Antibody Fv binders of regulatory protein RecX

The target is RecX from Gammaproteobacteria, a regulator of the recombinase RecA; the sequence used may be one domain of it. The site is a mostly helical surface toward its C-terminal end. All structures and binding outcomes described here are computational predictions, not measurements.

Target sequence: MRLLARREHSARELAHKLAARGCAASTIDELLQALRQEGLQSDARFAESHARSRVERGYGPLKIRAELAERGVDEGLIEEALAPWSESWMELARGQWQKRFGQPPADRAAWAKQARFLQGRGFPSGLISRLMNEIERDTE

Starting Fv: VH: EVQLVESGGGLVQPGGSLRLSCAASGFTPNELFEHWVRQAPGKGLEWVASIYVNLGIPYYADSVKGRFTISADTSKNTAYLQMNSLRAEDTAVYYCAREPLSPGDFEFYWGQGTLVTVSS VL: DIQMTQSPSSLSASVGDRVTITCRASQSISNQLAWYQQKPGKAPKLLIYSASKLQSGVPSRFSGSRSGTDFTLTISSLQPEDFATYYCQQLYSQPLTFGQGTKVEIK

Predicted starting complex, target first:
């Protein structure tokens, strides 16, 4: 119960934390079932909360998807958690670029640096390509 | 000594496909762009495609977008241009070029070209 | 896309003449412009990069300059081996577009 007081957890994350605290596997299974029956644990709520937090911190869909998959969230729930931003990724990526660089790359070495930053934030290469092209064409 | 050797050119019918290769030797830069540039007989140079090899980020000319695919295999130091749905206007000598990336410097190496002829 | 308008399309000149070729970019490209020489049946050869920097091994009679979006290649004293077609290329933004070319013929 104390583990849930601060934030949502996936079932896998909670199972690992309980095992690390010395809980037997059969006890972990029983506790997780009880928590789900009481509505205290939900992979859907975890995925939604995690995605919102990561988007607010400037991360893109590839990174968020990988993080949710690592924590045992199934693909359908990952898609639902990301759906609110499906039309916003370009604008979000542009915001991250503006905050970090704010200037078009002066040469292709600078271009590579900016592209690697956006990739490290988890934005897909097709989006990076379009964004960088728009930035370069808007030079004043 | 830097050398780029294109291969895979030839005669093909409209609607056909070819795959061009650009094998590089004499350098292994940390970061680079690879480019394809074509020249129709008696015409000027036309940029076709580029790839930032390190992340696999491609760019295409509008005239080839959706039909051509640029790729690279770093383990073979080789880049490729997959050309599908070929048209007569794609007839050209195709050059590969490599642009190693270094801050404050510029390098650009050309291959000798491979001829692609698209004809019935 | 950034358009590169190159002029003239062709010219004839005598050995020893000063030859000037220009490219105009459709937007600012900073100094990210290269000049190439191409002889019949050969791949292009880099002459000038960063608008004005001479590539190693290129004769000093070649020079490049920039004024805003206008770029100039100059051959101070034309030599017989300078018969070729010259191209500019912008290297600022993908797609990396070329000028249409200038054919230099020696009288």
């Amino acid at each position: 119960m104390r583990l849930l007081a601060r934030r949502e957890h996936s079932a896998r994350e909670l199972a690992h934390k309980l095992a690390a605290r010395g809980c037997a596997a059969s006890t972990i299974d029983e506790l997780l079932q009880a928590l789900r029956q009481e509505g205290l644990q939900s992979d859907a709520r975890f995925a939604e909360s995690h995605a919102r937090s990561r988007v607010e911190r400037g991360y893109g869909p590839l990174k968020i998807r990988a993080e949710l998959a690592e924590r045992g969230v199934d693909e359908g729930l990952i898609e639902e958690a990301l759906a609110p931003w499906s039309e916003s990724w370009m604008e979000l990526a542009r915001g991250q670029w503006q905050k970090r660089f704010g200037q078009p790359p002066a040469d292709r070495a600078a271009w590579a640096k900016q592209a690697r930053f956006l990739q490290g934030r988890g934005f897909p290469s097709g989006l990076i390509s379009r964004l960088m092209n728009e930035i370069e064409r808007d030079t004043e | 000594e830097v050398q780029l050797v294109e291969s895979g050119g030839g005669l093909v019918q409209p609607g056909g496909s070819l795959r061009l290769s650009c094998a590089a030797s004499g350098f292994t830069p940390n970061e680079l762009f690879e480019h394809w540039v074509r020249q129709a007989p008696g015409k000027g140079l036309e940029w076709v495609a580029s790839i930032y090899v390190n992340l696999g980020i491609p760019y295409y000319a509008d005239s080839v977008k959706g039909r051509f695919t640029i790729s690279a295999d770093t383990s073979k130091n080789t880049a490729y241009l997959q050309m599908n749905s070929l048209r007569a206007e794609d007839t050209a000598v195709y050059y590969c070029a490599r642009e190693p990336l270094s801050p404050g410097d510029f390098e650009f190496y050309w291959g000798q070209g491979t001829l692609v002829t698209v004809s019935s | 896309d950034i358009q590169m308008t190159q002029s003239p399309s062709s010219l004839s000149a005598s050995v020893g003449d000063r030859v000037t070729i220009t490219c105009r970019a459709s937007q600012s490209i900073s100094n990210q412009l290269a000049w190439y020489q191409q002889k019949p049946g050969k791949a292009p050869k880099l002459l000038i990069y960063s608008a004005s920097k001479l590539q190693s091994g290129v004769p000093s009679r070649f020079s490049g300059s920039r004024s805003g979006t206008d770029f100039t290649l100059t051959i101070s004293s034309l030599q017989p081996e300078d018969f070729a077609t010259y191209y500019c290329q912008q290297l600022y933004s993908q797609p990396l577009t070329f000028g249409q070319g200038t054919k230099v013929e020696i009288k």

Numbering is sequential along each chain, not by an antibody scheme. Binder residues are labelled heavy-chain or light-chain, and unlabelled residues are the target's. The site includes Arg108, Trp111 and Arg116, plus the stretch from Ser125 to Asn133. Each variant is built on the running best, initially the starting Fv.

The first variant pairs heavy-chain p.Phe33Trp (CDR-H1), where phenylalanine lies against Arg108 and Trp111, with light-chain p.Gln32Asn (CDR-L1), where glutamine grazes Ala106 and Asp107. Applied to this binder, the pair is predicted to be about neutral for binding and is not kept. Tryptophan retains both partners and asparagine hydrogen-bonds to the Ala106 backbone, but losing the backbone hydrogen bond from heavy-chain Pro58 to Ser129 may offset this.

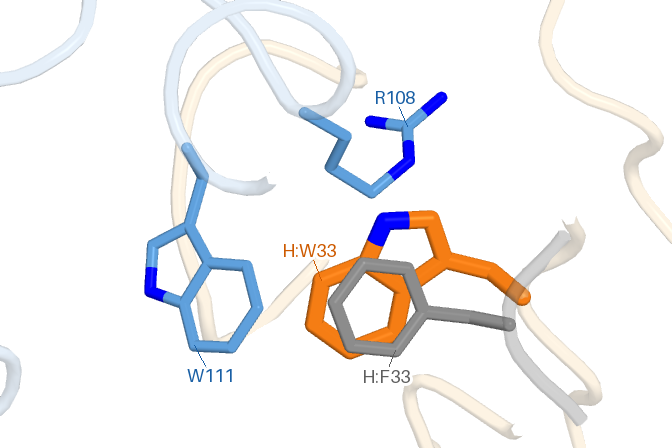
Heavy-chain p.Phe33Trp beside Arg108 and Trp111, with the old side chain gray, the new one orange and target residues blue. Each close-up shows one of several predicted models, with close polar atoms joined by dashes; the text follows the consensus of the predictions, so the two can differ.

The binder is next altered by heavy-chain p.Gly104Arg (CDR-H3) and light-chain p.Tyr92Phe and p.Gln94Asn (CDR-L3). The original residues lightly touch, respectively, Asp107; Glu136 and Thr139; and Arg108, Asn133, Glu136 and Arg137. Its predicted grip is thereby greatly loosened. No reliable binding geometry emerges, so the contacts cannot explain why.

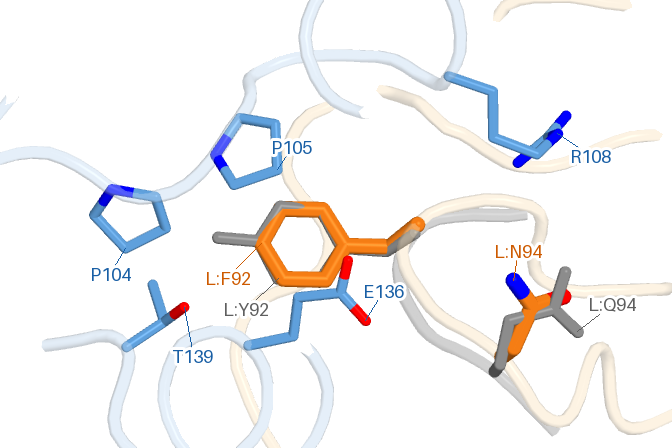
Light-chain p.Tyr92Phe and p.Gln94Asn, overlaid on the earlier design's pose, near Arg108, Glu136 and Thr139.

Heavy-chain p.His35Asp (CDR-H1) changes a residue with no consistent target contact, while light-chain p.Gln94Leu replaces the glutamine skirting Arg108 and Glu136. Against the running best, this variant loses on predicted affinity. Its placement is uncertain, though leucine may be ill suited to such charged surroundings.

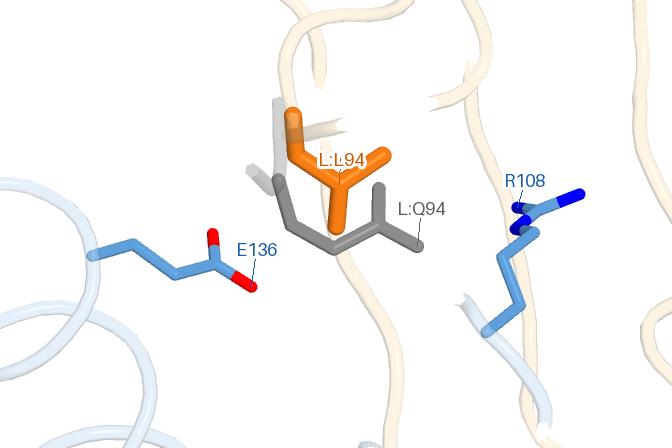
Light-chain p.Gln94Leu near Arg108 and Glu136.

Heavy-chain p.Glu31Asp (CDR-H1) shortens the acid that forms a salt bridge with Arg116, and light-chain p.Ser30Arg (CDR-L1) replaces a serine that stays clear of the target. As a variant of the running best, this is predicted to be a stronger binder, and both mutations are carried forward. Aspartate keeps the bridge and arginine brushes Ala106, although heavy-chain Pro58 loses its bond to Ser129. A shorter acid may hold the bridge with less flexibility, but neither mutation is tested alone.

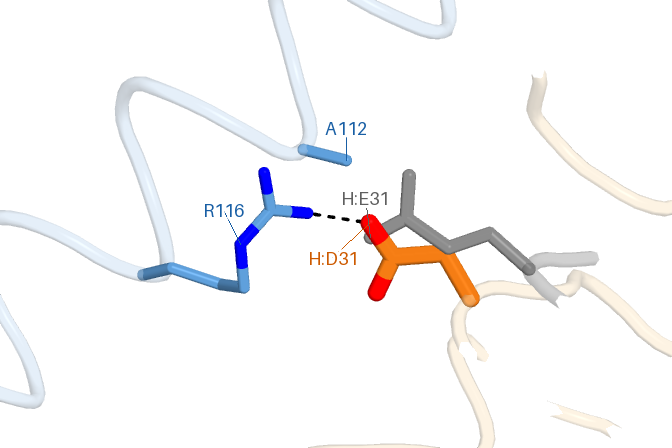
Heavy-chain p.Glu31Asp beside Ala112 and Arg116.

Heavy-chain p.Ile57Leu (CDR-H2) and p.Leu101Gly (CDR-H3) come with light-chain p.Arg30Tyr. The isoleucine nestles among Trp111, Ser125, Ile128 and Ser129, the leucine meets Arg108, and the arginine skims Ala106. Applied to this binder, the set is predicted to be highly detrimental. The complex cannot be modelled dependably; reshaping one hydrophobic contact while deleting another is a plausible cause.

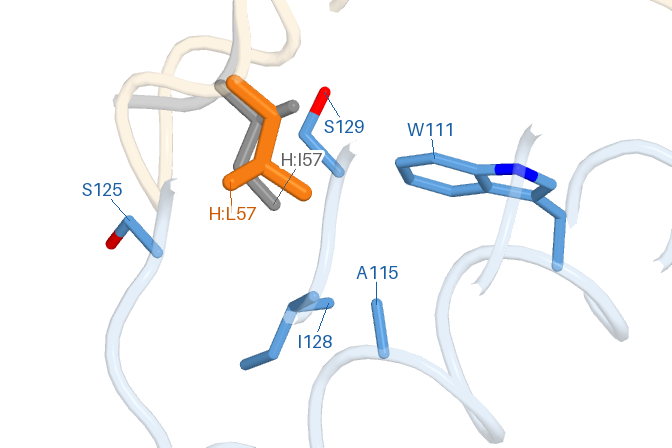
Heavy-chain p.Ile57Leu among Trp111, Ser125, Ile128 and Ser129.

The binder is then altered by heavy-chain p.Phe33Val and p.Leu55Asp (CDR-H2), with light-chain p.Gln32Asn. The phenylalanine covers Arg108 and Trp111, the leucine rests on Ala115, Arg116 and Gln119, and the glutamine now meets Asp107. Its modelled grip is loosened sharply, leaving no trustworthy pose. Valine offers less surface than a ring, and aspartate may be costly to bury against Ala115.

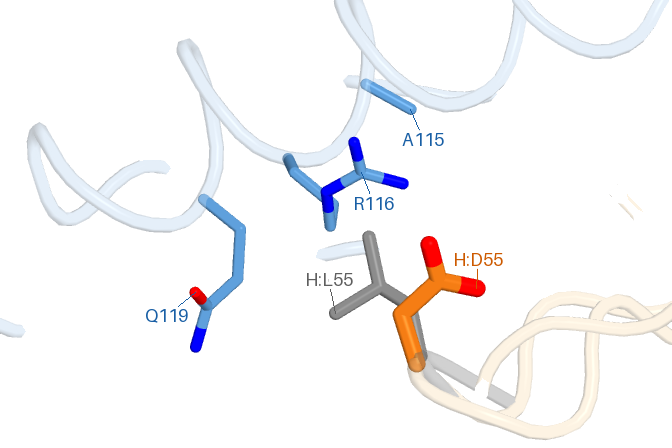
Heavy-chain p.Leu55Asp, overlaid on the earlier design's pose, near Ala115, Arg116 and Gln119.

Heavy-chain p.Phe33Trp returns at the Arg108 and Trp111 contact, with light-chain p.Gln27Lys (CDR-L1) and p.Pro95Phe (CDR-L3), both at positions without lasting target contact. Against the running best, this variant wins on predicted affinity, and all three mutations are kept. Tryptophan holds the same partners, lysine grazes Glu140 and phenylalanine grazes Asn133. Heavy-chain Tyr59 gains a hydrogen bond to Asn133, while light-chain Gln94 bonds to Arg108 and leans on Trp111. Since the tryptophan brought no net gain earlier, proline removal may be helping by resettling CDR-L3.

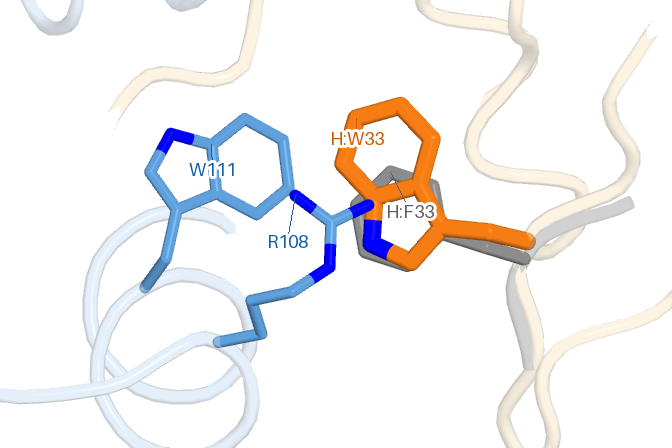
Heavy-chain p.Phe33Trp against Arg108 and Trp111.

Heavy-chain p.Tyr52His (CDR-H2), p.Leu101Ile and p.Ser102His (CDR-H3) follow. The tyrosine lies on Trp111 and Ala112 and hydrogen-bonds to Arg116, the leucine meets Arg108, and the serine just reaches Ala109. As a variant of the running best, this is expected to be a much weaker binder. Heavy-chain His52 retains only Trp111, heavy-chain Ile101 shifts to Ala109, and heavy-chain His102 finds no partner. Heavy-chain Asp31 also loses its salt bridge, so releasing Arg116 probably outweighs the hydrogen bonds gained elsewhere.

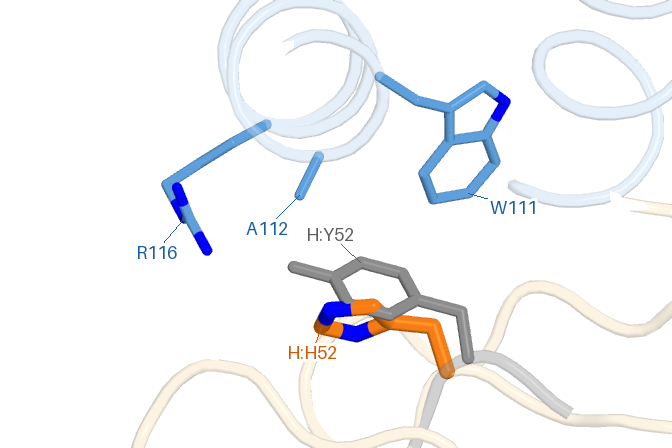
Heavy-chain p.Tyr52His near Trp111, Ala112 and Arg116.

Heavy-chain p.Tyr59His (CDR-H2) replaces a ring that contacts Trp111 and bonds to Asn133. It comes with heavy-chain p.Ser102Trp, at the edge of Ala109, and light-chain p.Leu91Tyr (CDR-L3), against Arg108. Applied to this binder, these mutations are predicted to be detrimental. The latter two keep their partners, but histidine only skims Trp111, Ser129 and Asn133, perhaps being too short to do both of tyrosine's jobs.

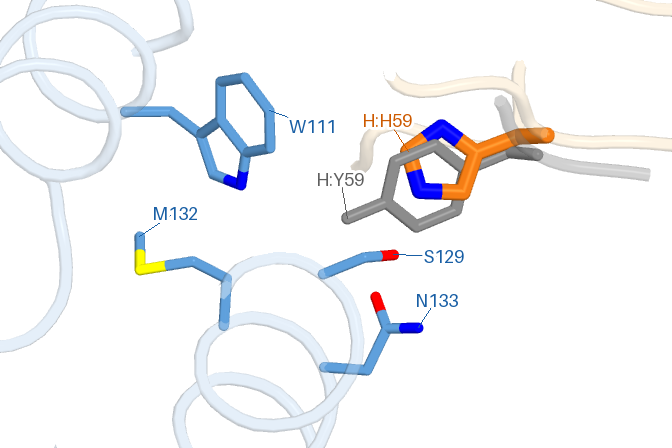
Heavy-chain p.Tyr59His near Trp111, Ser129 and Asn133.

The binder is altered by heavy-chain p.Tyr52Asp and light-chain p.Gln94Asn. The tyrosine spans Trp111, Ala112 and Arg116, and the glutamine engages Arg108 and Trp111. Its predicted grip is thereby much reduced, with no credible docked structure. Both replacements are shorter and may uncover Trp111, which an acid near Arg116 apparently cannot make up for.

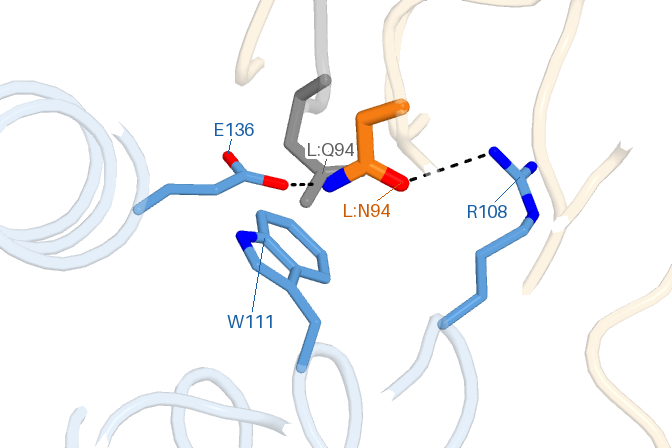
Light-chain p.Gln94Asn near Arg108, Trp111 and Glu136.

Heavy-chain p.Tyr52Phe and p.Tyr59Val change two tyrosines that flank Trp111 and bond to Arg116 and Asn133, respectively. Against the running best, the variant loses on computed affinity. Phenylalanine preserves the packing against Trp111 and Ala112 but cannot hydrogen-bond, valine falls out of contact, and light-chain Gln94 switches its bond from Arg108 to Trp111. The missing hydroxyls and lost ring probably contribute together.

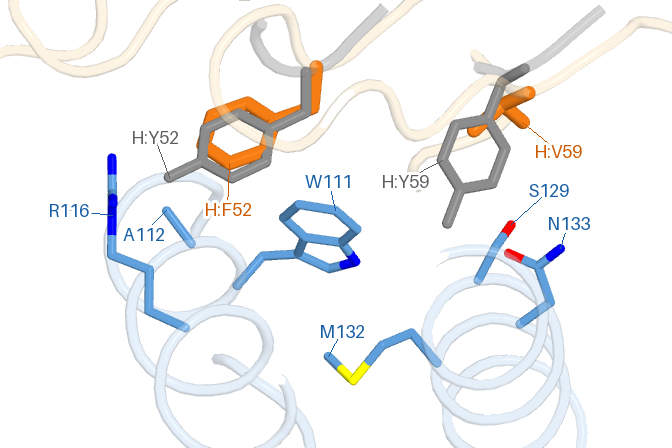
Heavy-chain p.Tyr52Phe and p.Tyr59Val around Trp111, Arg116 and Asn133.

Heavy-chain p.Tyr59Phe removes the hydroxyl bonded to Asn133, alongside light-chain p.Arg30Gln, near Ala106, and light-chain p.Leu91Glu, against Arg108. As a variant of the running best, this is predicted to be a weaker binder. Phenylalanine keeps only Trp111, glutamine disengages, and glutamate merely brushes Asp107 and Arg108. The lost bond may matter, as may an acid that approaches Asp107 without forming a salt bridge to Arg108.

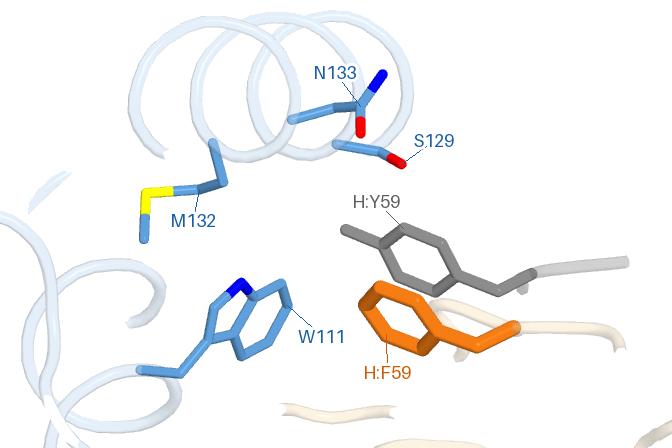
Heavy-chain p.Tyr59Phe near Trp111, Ser129 and Asn133.

Heavy-chain p.Ile57Tyr enlarges a residue now touching Trp111 and Ser125. With it come heavy-chain p.Pro58Thr, currently off the target, and light-chain p.Arg30Leu, bordering Ala106. Applied to this binder, the combination is predicted to be strongly detrimental. The new tyrosine also reaches Ile128 and Ser129, while threonine and leucine add no contacts. Heavy-chain Tyr59 loses both Trp111 and Asn133, suggesting that the bulkier ring or the loss of proline displaces it.

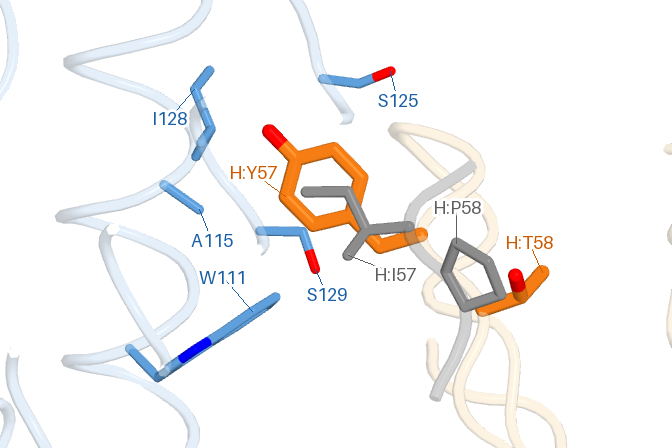
Heavy-chain p.Ile57Tyr and p.Pro58Thr near Trp111, Ser125, Ile128 and Ser129.

The binder is altered by heavy-chain p.Tyr52Asn and p.Tyr59His, again replacing the rings that link Trp111 to Arg116 and Asn133. Its modelled grip is loosened severely. Asparagine only grazes Ala112, and histidine keeps Trp111 without bonding to Asn133. The drop exceeds that of the earlier heavy-chain His59 variant, pointing tentatively to the loss of heavy-chain Tyr52.

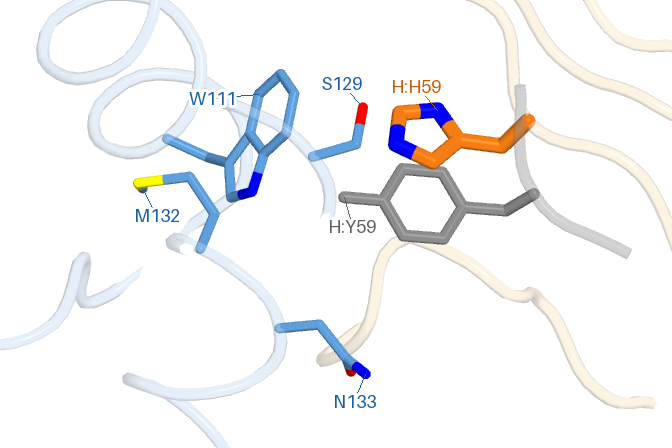
Heavy-chain p.Tyr59His beside Trp111, Met132 and Asn133.

Heavy-chain p.Ile57Lys and light-chain p.Leu96Asp (CDR-L3) put charges in place of an isoleucine against Trp111 and Ser125 and a leucine at the edge of Arg108. Against the running best, this variant loses heavily on predicted affinity. Its pose is unresolved, but burying lysine beside Trp111 would likely be costly.

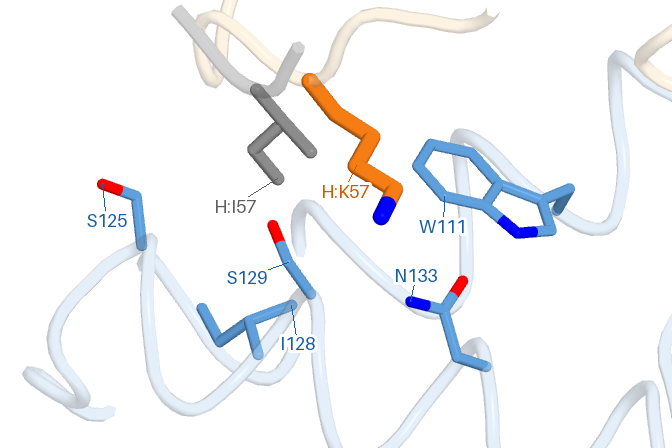
Heavy-chain p.Ile57Lys near Trp111, Ser125 and Ile128.

Heavy-chain p.Tyr52Arg and p.Ile57Val change two neighbours of Trp111, the first also bonded to Arg116, while light-chain p.Leu91Arg replaces a contact with Arg108. As a variant of the running best, this is expected to be a far weaker binder. No convincing complex is obtained; repulsion between the new arginines and the target's own is a reasonable guess.

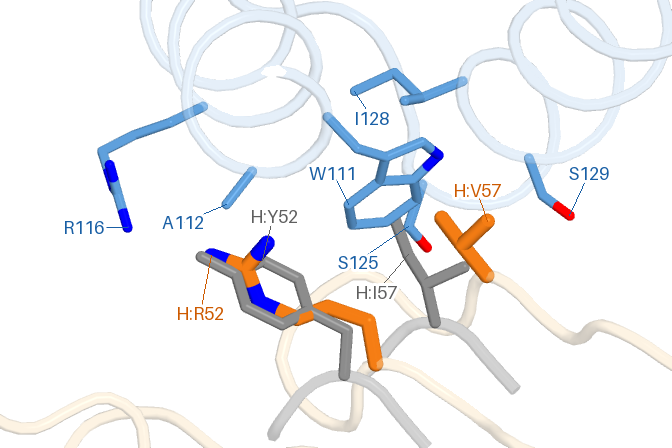
Heavy-chain p.Tyr52Arg and p.Ile57Val near Trp111, Arg116 and Ile128.

Heavy-chain p.His35Asp and light-chain p.Gln32Asn now appear together, with the histidine just reaching Arg108 and the glutamine resting on Asp107. Applied to this binder, the pair is predicted to be beneficial and is kept. Aspartate forms a salt bridge with Arg108, and asparagine bonds to the Ala106 backbone. Heavy-chain Trp33 and Tyr59 gain hydrogen bonds to the Arg108 backbone and Trp111, respectively, while some packing around Arg108 is lost. Charge pairing plausibly helps, but both mutations appeared earlier in variants that did not improve, so context seems to matter.

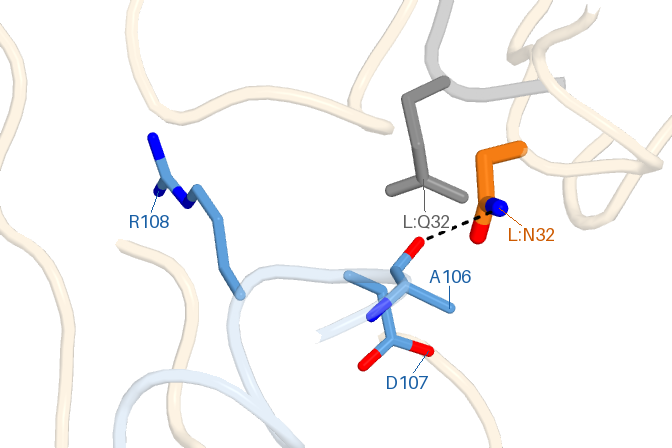
Light-chain p.Gln32Asn beside Ala106, Asp107 and Arg108.

This variant is the overall best, predicted to bind far better than the start, with moderate confidence in its interface. It carries heavy-chain p.Glu31Asp, p.Phe33Trp and p.His35Asp, and light-chain p.Gln27Lys, p.Ser30Arg, p.Gln32Asn and p.Pro95Phe.

Final Fv: VH: EVQLVESGGGLVQPGGSLRLSCAASGFTPNDLWEDWVRQAPGKGLEWVASIYVNLGIPYYADSVKGRFTISADTSKNTAYLQMNSLRAEDTAVYYCAREPLSPGDFEFYWGQGTLVTVSS VL: DIQMTQSPSSLSASVGDRVTITCRASKSIRNNLAWYQQKPGKAPKLLIYSASKLQSGVPSRFSGSRSGTDFTLTISSLQPEDFATYYCQQLYSQFLTFGQGTKVEIK

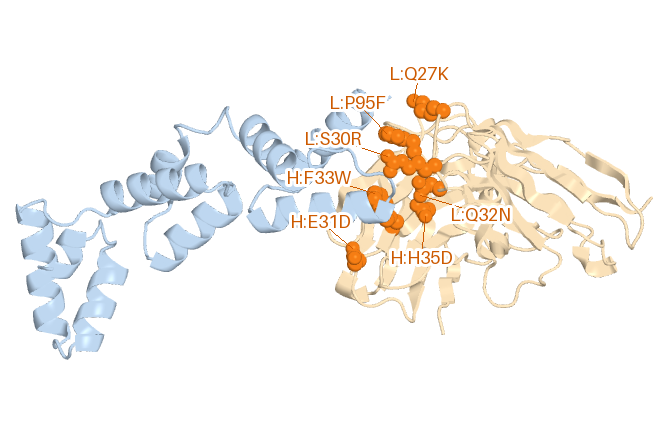
The whole final complex, with the target pale blue, the binder pale orange and side chains that differ from the start as orange spheres.

For this target, the predictions favor well-placed acids opposite its arginines: heavy-chain Asp31 for Arg116, and heavy-chain Asp35 and Glu99 for Arg108. Around Trp111 they favor aromatic heavy-chain Trp33, Tyr52 and Tyr59, with the tyrosine hydroxyls reaching Arg116 and Asn133, and hydrophobic heavy-chain Ile57, with heavy-chain Leu55 covering Ala115. Light-chain Asn32 supplies a short amide for the Ala106 backbone, and light-chain Gln94 a longer one that reaches Trp111.

Although no mutation is tested alone, every variant replacing heavy-chain Tyr52, Ile57 or Tyr59, or light-chain Leu91 or Gln94, is predicted to bind worse. The models therefore argue against shrinking those rings, removing their hydroxyls, reshaping the isoleucine, putting charges into hydrophobic contacts, or pointing positive side chains at Arg108 and Arg116.